# Minibinder designs against an amino acid ABC transporter substrate-binding protein

The target is an amino acid ABC transporter substrate-binding protein from Bacillales, or possibly one domain of it.

Target sequence: MKQHLSKSYRLLLTLTIFAVFLTACGTGKTGNSANSDIAKDAQGASTKKVLRVGTSGIYPPFVSKGKDQKLEGYDVDVLNLVGEKLGYEIEWTVAEFSGLFGMMDSGRIDTIANLIAVTDERKEKYDFTDPYAYYSVTLVVKNNRDDIKSMDDLKGKNLGALLGNNMHKYATKWNEEHGNEINIRAYQDVSGTYKEVDMGRIDAFIDSNFVAHSRIKKEGLPLKIFSEKPLYTTENAFPFVKSKENEEFIKQFSKALQELKDSGKLKELSDKWSEIDVTKP

Starting binder: MKAFDADGNFVFDTADMDDALEPFNTSGEKFLFFDDDGKFVMYYDFKTFKLYDPDGKELPLSALFSD

The predicted pose of the binder on its target:
């Protein structure tokens, strides 16, 4: 239902129709037993227990559909290896990212595989495994800019961000706390943003280290990041609804994950999917 | 909040926004933001790089990240 009437206020009526999706999403959940019963529900199975995992399936190289339309990526391989060590089969559900936490809350899935960042807000509601991945957030600048290494260096300058993501939120909060001296320019998509840095229309773009590394190389632009001085780092782990059963599973999962780290297997998985080692802070 | 482009297409929910590359497959001059009750509460204008309330008064960018 796309209309090309650029100035029509009748578009607000069509937005009202789409608001019905919001109500239906919130009321359609029937399995509201929010218990994780991984150990219990496996009682009838003679061979293997099942871990139910939700994902958007659109976050390469961590989780996405491969050429055979099956999920692949670093998150997938980590779960398969840990599941093998613990005697679990992985059962996947693909859904939009916005619905994944609600599905976990209602007990339709046990956890989420989407490089979920561990945040203070999320820890209030969920328990997490030990981290299986890390990424850093940094500034993308022209090669000749050694004067921009931190947020303080952007005072009086232009900073680009993707509208609404966590990095835009971080920059906005930092700016408010430090005098609002940075001119933050949010973009609706990443297309051309690195060229905006190259052309000097913005002095820097805030991005993750693995995205920046990949895009600078792919586009062949004379840009750089400061890998040793990230603005911040994130820990990425698998979330679970808080329960005693999930606390026990998380301990088992995290022990198996540590064994993969100690043996070098986790590093091998990181190298398979990424040029940047995602297993280290 | 739920964000829509000027053509009325859903773009993203601010509560569920992730750092993934390419979450937006749309273009346009602005994004319109609606609260959980479906009320229009603010818009971001990509020509000015500013956030506005429905009456066109500039808001601090932090309004985008508060409920």
């Amino acid at each position: 239902m796309k209309q090309h009437l650029s100035k029509s206020y009748r578009l607000l009526l069509t937005l009202t129709i789409f608001a019905v999706f919001l109500t239906a999403c919130g009321t359609g959940k029937t399995g509201n037993s929010a218990n994780s019963d991984i150990a219990k529900d496996a009682q009838g199975a003679s061979t293997k227990k099942v871990l139910r995992v939700g994902t958007s399936g659109i976050y390469p190289p961590f989780v996405s559909k491969g050429k055979d339309q099956k999920l692949e990526g670093y998150d997938v391989d980590v779960l398969n290896l840990v599941g093998e060590k613990l005697g679990y089969e992985i059962e996947w559900t693909v859904a939009e990212f916005s619905g994944l936490f609600g599905m976990m809350d209602s007990g339709r899935i046990d956890t989420i595989a989407n490089l979920i960042a561990v945040t203070d807000e999320r820890k209030e509601k969920y328990d997490f495994t030990d981290p299986y991945a890390y990424y850093s957030v940094t500034l993308v600048v022209k090669n000749n800019r050694d004067d921009i290494k931190s947020m303080d260096d952007l005072k009086g300058k232009n900073l680009g961000a993707l509208l609404g993501n966590n990095m835009h939120k971080y920059a906005t909060k930092w700016n408010e706390e430090h005098g609002n001296e940075i001119n933050i320019r949010a973009y609706q998509d990443v297309s051309g943003t690195y060229k905006e840095v190259d052309m000097g229309r913005i002095d820097a773009f805030i991005d993750s280290n693995f995205v920046a590394h990949s895009r600078i190389k792919k586009e062949g632009l004379p840009l750089k990041i400061f890998s040793e001085k990230p603005l911040y780092t994130t820990e990425n782990a698998f979330p679970f609804v808080k329960s005693k059963e999930n606390e026990e599973f998380i301990k088992q999962f995290s022990k198996a994950l540590q064994e993969l780290k100690d043996s070098g297997k986790l590093k091998e998985l990181s190298d398979k999917w990424s040029e940047i080692d995602v297993t280290k802070p | 909040m739920k964000a829509f482009d000027a053509d009325g297409n859903f773009v993203f929910d601010t509560a569920d926004m992730d750092d993934a590359l390419e979450p937006f497959n749309t273009s346009g001059e602005k994004f319109l933001f609606f609260d959980d009750d479906g009320k229009f509460v603010m818009y971001y204008d990509f020509k000015t790089f500013k956030l506005y309330d429905p009456d066109g008064k500039e808001l601090p960018l932090s309004a985008l990240f508060s409920d």

All structures and binding changes here are computed predictions, not measurements.

## K to I at position 2, F to N at 12, L to V at 21

Real talk, are these replacements bad news for predicted binding?

Prediction: Yes, binding suffers, and the starting binder stays. Its strand residue F12 grazes target L163 and G164, while K2 and L21 lack steady contacts. Polar N may suit that patch poorly, but the variant's placement is too uncertain to tell.

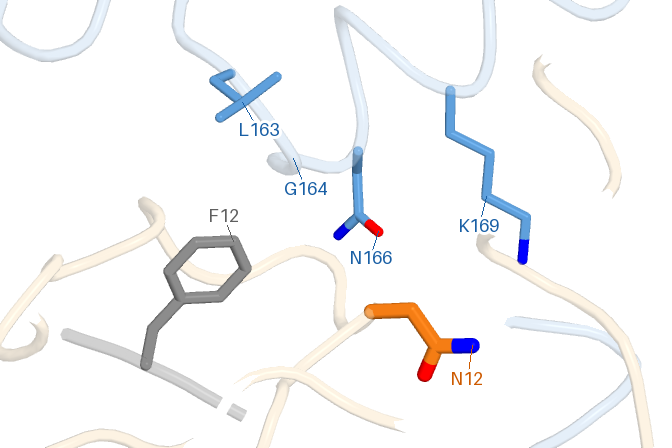
F to N at position 12, overlaid on the earlier pose near target L163 and G164, with the old side chain gray, the new orange and target residues blue. Only one of the repeated predictions is pictured each time, with dashes for its possible hydrogen bonds; the text goes by what most predictions agree on, which may be fewer bonds.

## D to W at position 7, D to A at 18, P to E at 60

Briefly: these loop replacements and predicted binding?

Prediction: They impair it greatly. Binder D18 rests against target F97, P60 brushes target E176, and D7 makes no lasting contact. E60 might repel E176, though no reliable complex emerges to show it.

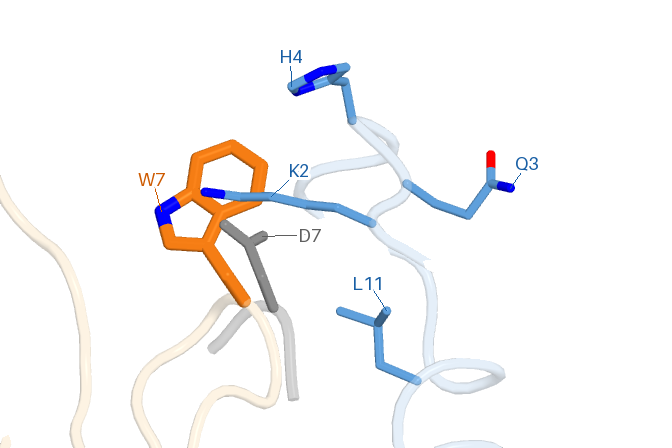
D to W at position 7, overlaid on the earlier pose near target K2, Q3, H4 and L11.

## K to A at position 2, F to L at 49, F to M at 65

Which direction does predicted affinity move here?

Prediction: Sharply downward. Binder F49, on a strand, lies against target R185 and Y187, and helical F65 covers target G164, H168, K169 and T172. The variant has no dependable pose, perhaps because L and M lack those broad, flat rings.

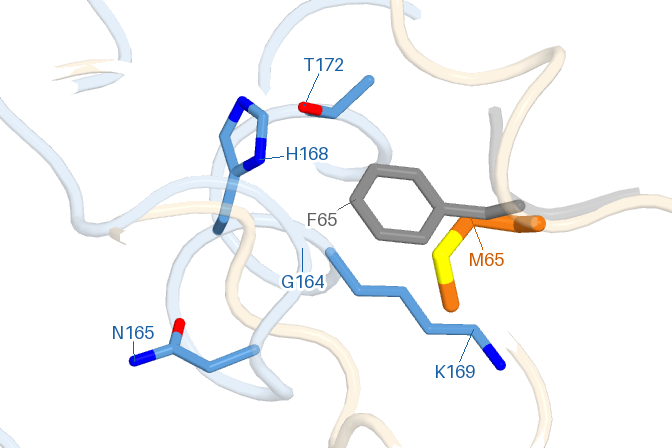
F to M at position 65, overlaid on the earlier pose near target H168, K169 and T172.

## N to D at position 9, D to Q at 16, F to M at 46

In which direction do these replacements push predicted binding?

Prediction: Far downward. All lie in binder loops: N9 is free of the target, D16 meets target F97 and S98, and F46 nestles against target L163, A186, Y187 and Q188. Losing that ring is a plausible cause, but the new contacts are unresolved.

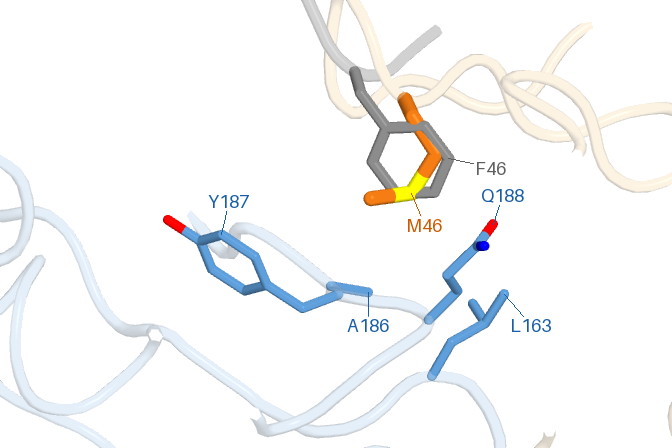
F to M at position 46, with target L163, A186, Y187 and Q188.

## L to N at position 21, L to F at 32, F to Y at 34

Should this combination be avoided?

Prediction: No, it boosts binding and becomes the best design so far, with all three replacements carried forward. Binder loop residue N21 now grazes target L162, while strand positions 32 and 34 still make no steady contact. So small a change does not explain the gain.

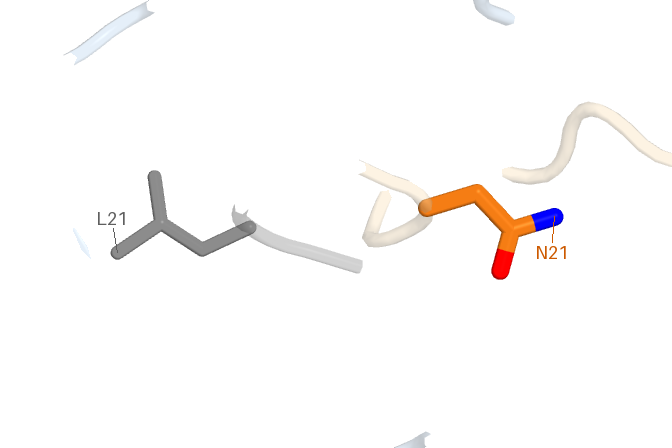
L to N at position 21, with the old binder overlaid on the new pose and no target residue close enough to draw.

## K to R at position 2, D to Q at 7, K to H at 39

Is predicted binding preserved in this variant?

Prediction: Yes, essentially preserved, and the best design so far stays. None of these binder positions holds the target before or after, which may explain the tolerance. Binder D19 gains a hydrogen bond to target N166 without evident benefit.

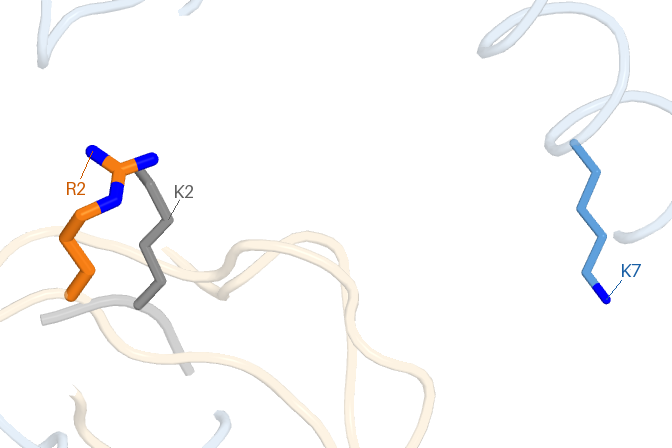
K to R at position 2, with target K7.

## K to I at position 2, F to Y at 10, F to V at 49

Real talk, is this set bad news for predicted binding?

Prediction: Yes, binding suffers badly, with no trustworthy pose. Of these binder residues, only F49 steadily touches the target, at R185 and Y187. Like L earlier, V probably cannot replace an aromatic face there.

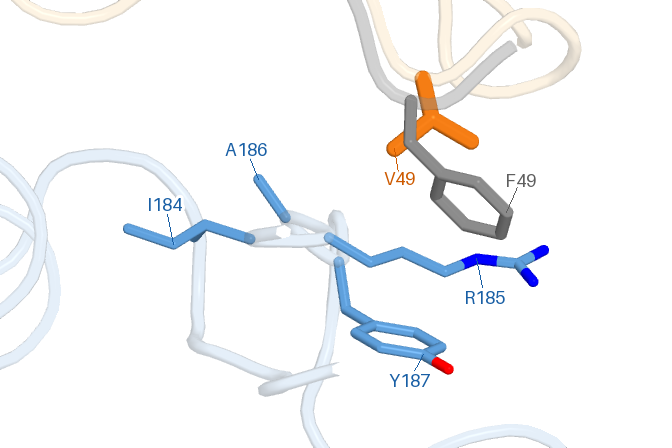
F to V at position 49, with target R185 and Y187.

## F to L at position 24, F to I at 46, F to K at 65

Briefly: these replacements and predicted binding?

Prediction: They impair it severely, leaving the pose uncertain. The binder gives up the F24 ring against target Q188, the F46 ring against target L163 and A186 to Q188, and the F65 ring beside target H168 and K169. Lost packing may be responsible, though no single ring can be blamed.

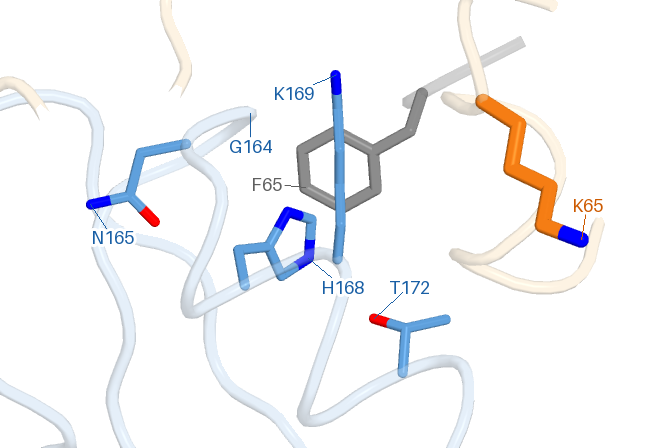
F to K at position 65, with target H168, K169 and T172.

## F to H at position 4, F to S at 10, E to L at 22

Which direction does predicted affinity move with this trio?

Prediction: Steeply downward. Binder F4 and F10 have no stable target contact, and E22 only skims target L162. The old contacts do not explain the drop, and the new ones cannot be read reliably.

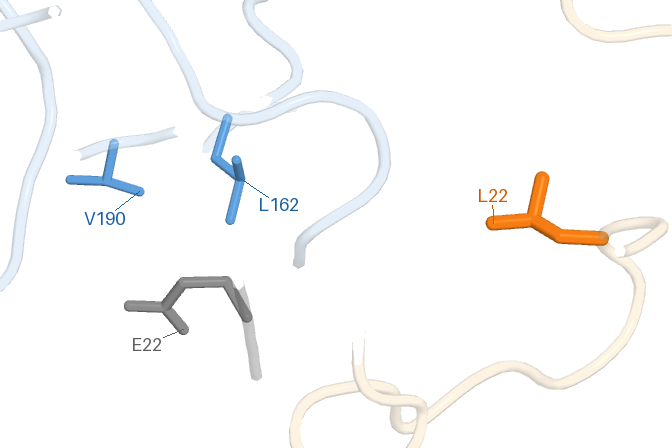
E to L at position 22, overlaid on the earlier pose near target L162 and V190.

## F to M at position 4, F to L at 10, F to L at 12

In which direction does this set push predicted binding?

Prediction: Downward. Binder F12 sits against target G164, whereas L12 only brushes L163 and G164. A ring may lie better over glycine's exposed backbone. Positions 4 and 10 remain unengaged, and new packing of binder F33 on target L163 does not compensate.

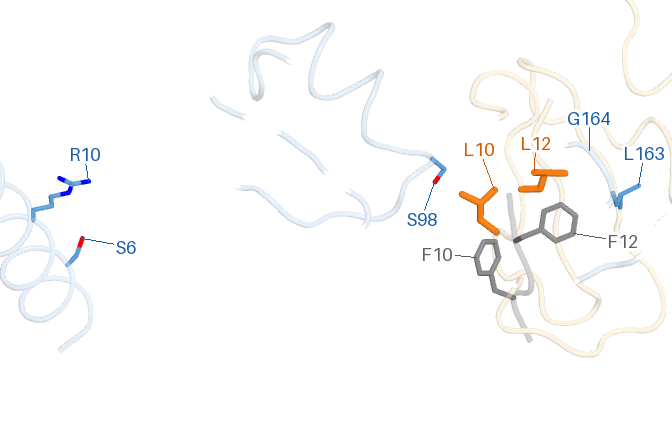
F to L at positions 12 and 10, with target S98, L163 and G164.

## D to N at position 35, K to L at 39, F to S at 46

Should these replacements be avoided?

Prediction: Yes, together they lower binding. Small, polar S46 keeps only a faint touch on target Q188, and the binder shifts. Its loop positions 35 and 39 are unengaged either way, so lost packing on target L163, A186 and Y187 is the likeliest cause.

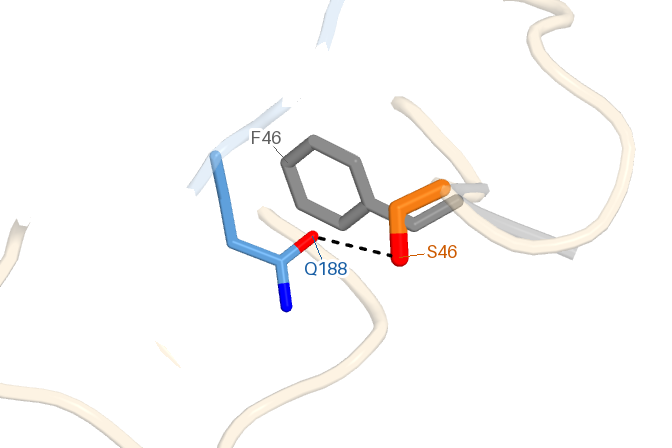
F to S at position 46 near target Q188, with the old binder overlaid on the new pose.

## G to E at position 8, N to I at 21, F to L at 33

Is predicted binding preserved with these replacements?

Prediction: No, it's reduced. Binder I21 meets target Y59 instead of L162, L33 loses a light touch on target L163, and E8 stays unengaged. The pose shifts, parting binder M17, A20 and F24 from target N165, Y59 and Q188, respectively. Binder M17 gains a backbone hydrogen bond to target N166, and binder D18 pairs with target K169 but nears like-charged E121. The losses apparently outweigh the gains.

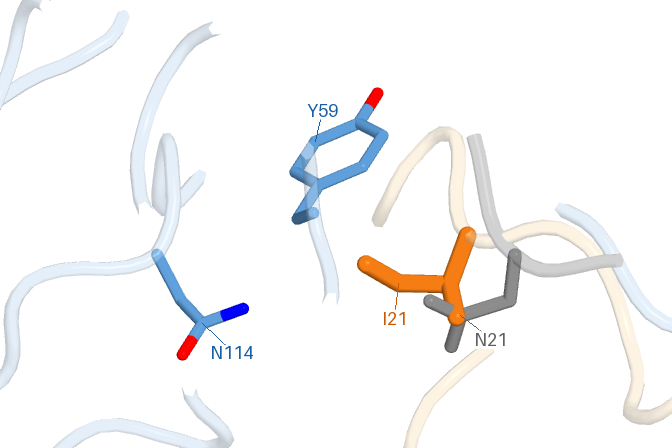
N to I at position 21, with target Y59 and N114.

## D to V at position 19, F to S at 31, P to H at 60

Real talk, is this trio bad news for predicted binding?

Prediction: Yes, binding falls heavily. Binder D19 hydrogen-bonds to target Y135 and touches M167, while strand residue F31 leans on target L163 and Q188. V's side chain cannot hydrogen-bond and S offers little surface, so either could matter, but no credible pose is available to check.

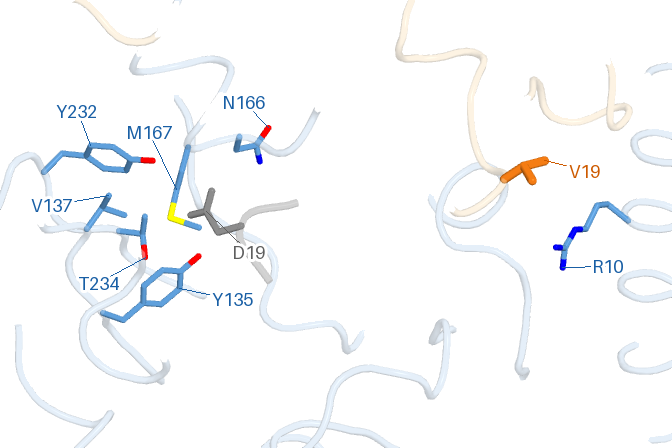
D to V at position 19, overlaid on the earlier pose near target Y135, N166 and M167.

## D to A at position 7, D to L at 18, F to R at 24

Briefly: this combination and predicted binding?

Prediction: It improves binding greatly, and all three replacements enter the best design so far. Binder L18 trades a salt bridge with target R122 for greasy contact with F97 and hydrogen bonds from its backbone to N166.

Where binder F24 simply leaned on target Q188, R24 lies along L162, hydrogen-bonds to the backbones of L163 and Q188, and uses its own backbone to bond to D189. A long side chain with a polar tip seems to suit this mixed surface.

Binder D19 also gains contact with target A117 and a hydrogen bond to N166, and binder E22 bonds to target S56. A7 stays unengaged. Positions 18 and 24 probably contribute, but neither is tested alone.

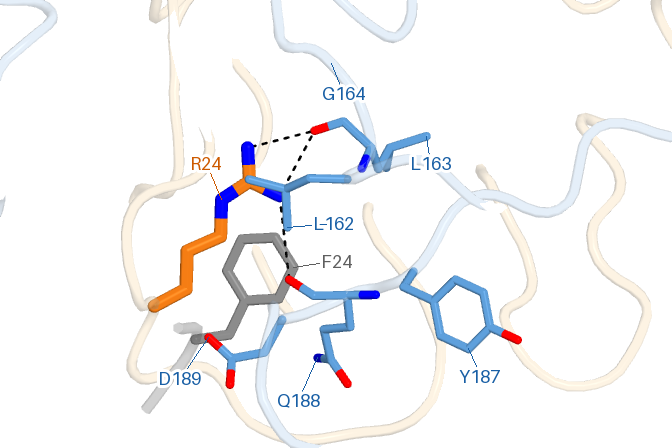
F to R at position 24, with target L162, L163, Q188 and D189.

## F to D at position 12, M to I at 17, P to W at 23

Which direction does predicted affinity move for this variant?

Prediction: A long way downward, with no convincing pose. Binder F12 covers target G164, M17 stretches across target G164 to N166 and K169, and P23 skims target I58, D189 and V190. Charged D, branched I or bulky W could each disturb that fit.

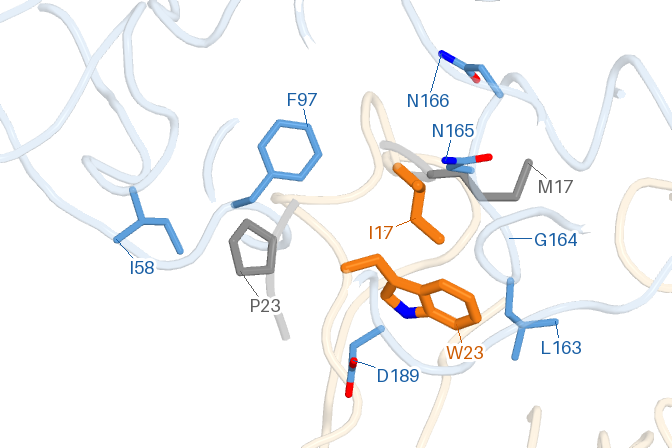
M to I at position 17 and P to W at 23, with target I58, G164, N165, N166 and D189.

## P to M at position 23, F to H at 31, Y to R at 34

In which direction does this trio push predicted binding?

Prediction: Downward. Binder M23 reaches target N165, H31 keeps target L163 but loses Q188, and R34 stays unengaged. Binder D16 gains target F97 and R122, but M17 leaves target G164 and N165, and E22 loses its bond to target S56. Removing rigid proline may unsettle this loop.

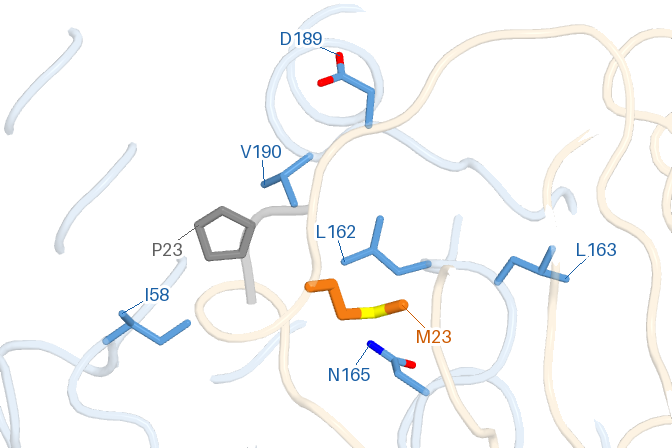
P to M at position 23, with target I58, N165, D189 and V190.

## P to L at position 23, T to L at 26, F to M at 46

Should this set be avoided?

Prediction: Yes, binding drops steeply, and the pose is uncertain. Binder T26 hydrogen-bonds to target Q188, which L's side chain cannot do. The binder also loses its proline and the F46 ring, so the cause may be shared.

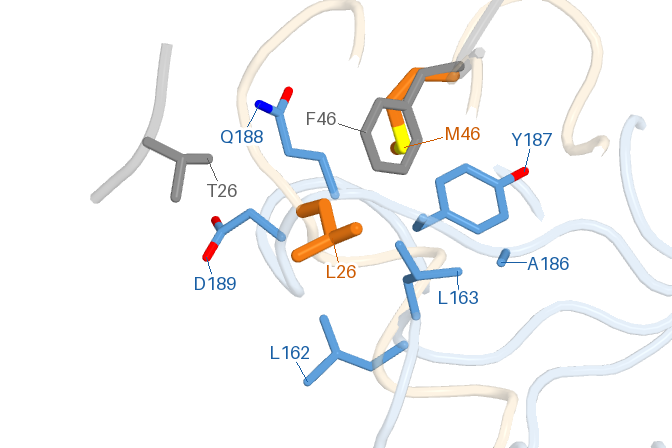
F to M at position 46 and T to L at 26, overlaid on the earlier pose near target L163, Y187 and Q188.

## The final design

The best design overall carries A7, L18, N21, R24, F32 and Y34, and is predicted to bind far better than the start.

Final binder: MKAFDAAGNFVFDTADMLDANEPRNTSGEKFFFYDDDGKFVMYYDFKTFKLYDPDGKELPLSALFSD

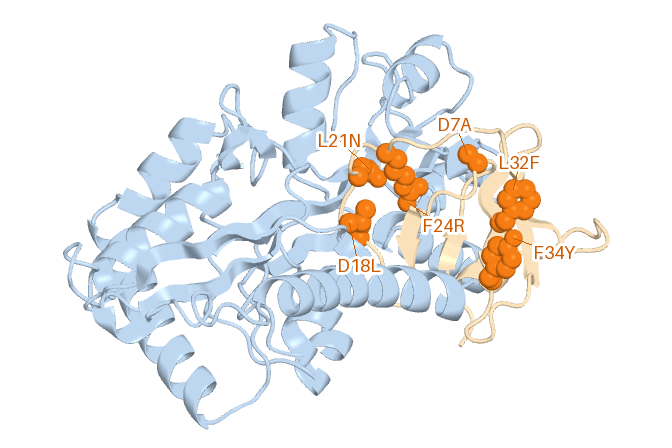
The final complex, with the target pale blue, the binder pale orange and side chains that differ from the start as orange spheres.

## What does this target want from a binder?

The predictions favor aromatic side chains at binder positions 12, 31, 46, 49 and 65, covering target L163, G164, R185 to Q188 and the helix around H168. Binder Y44, L61 and S62 extend that surface to target A186, I184 and E176, respectively, but are untested.

They also favor a binder loop that mixes packing with hydrogen bonds. Nonpolar M17 lies across target G164 to N166, and L18 meets target F97. In the final model, acidic D19 pairs with target R122, and polar N21 bonds to target N165 and D207. Binder E22 bonds to target S56 and N114, while R24 and T26 engage target Q188.

The predictions disfavor giving up those five rings, replacing binder P23, or putting nonpolar side chains at binder positions 19, 21, 22 and 26. Every replacement comes with others, so these preferences remain inferences from combinations.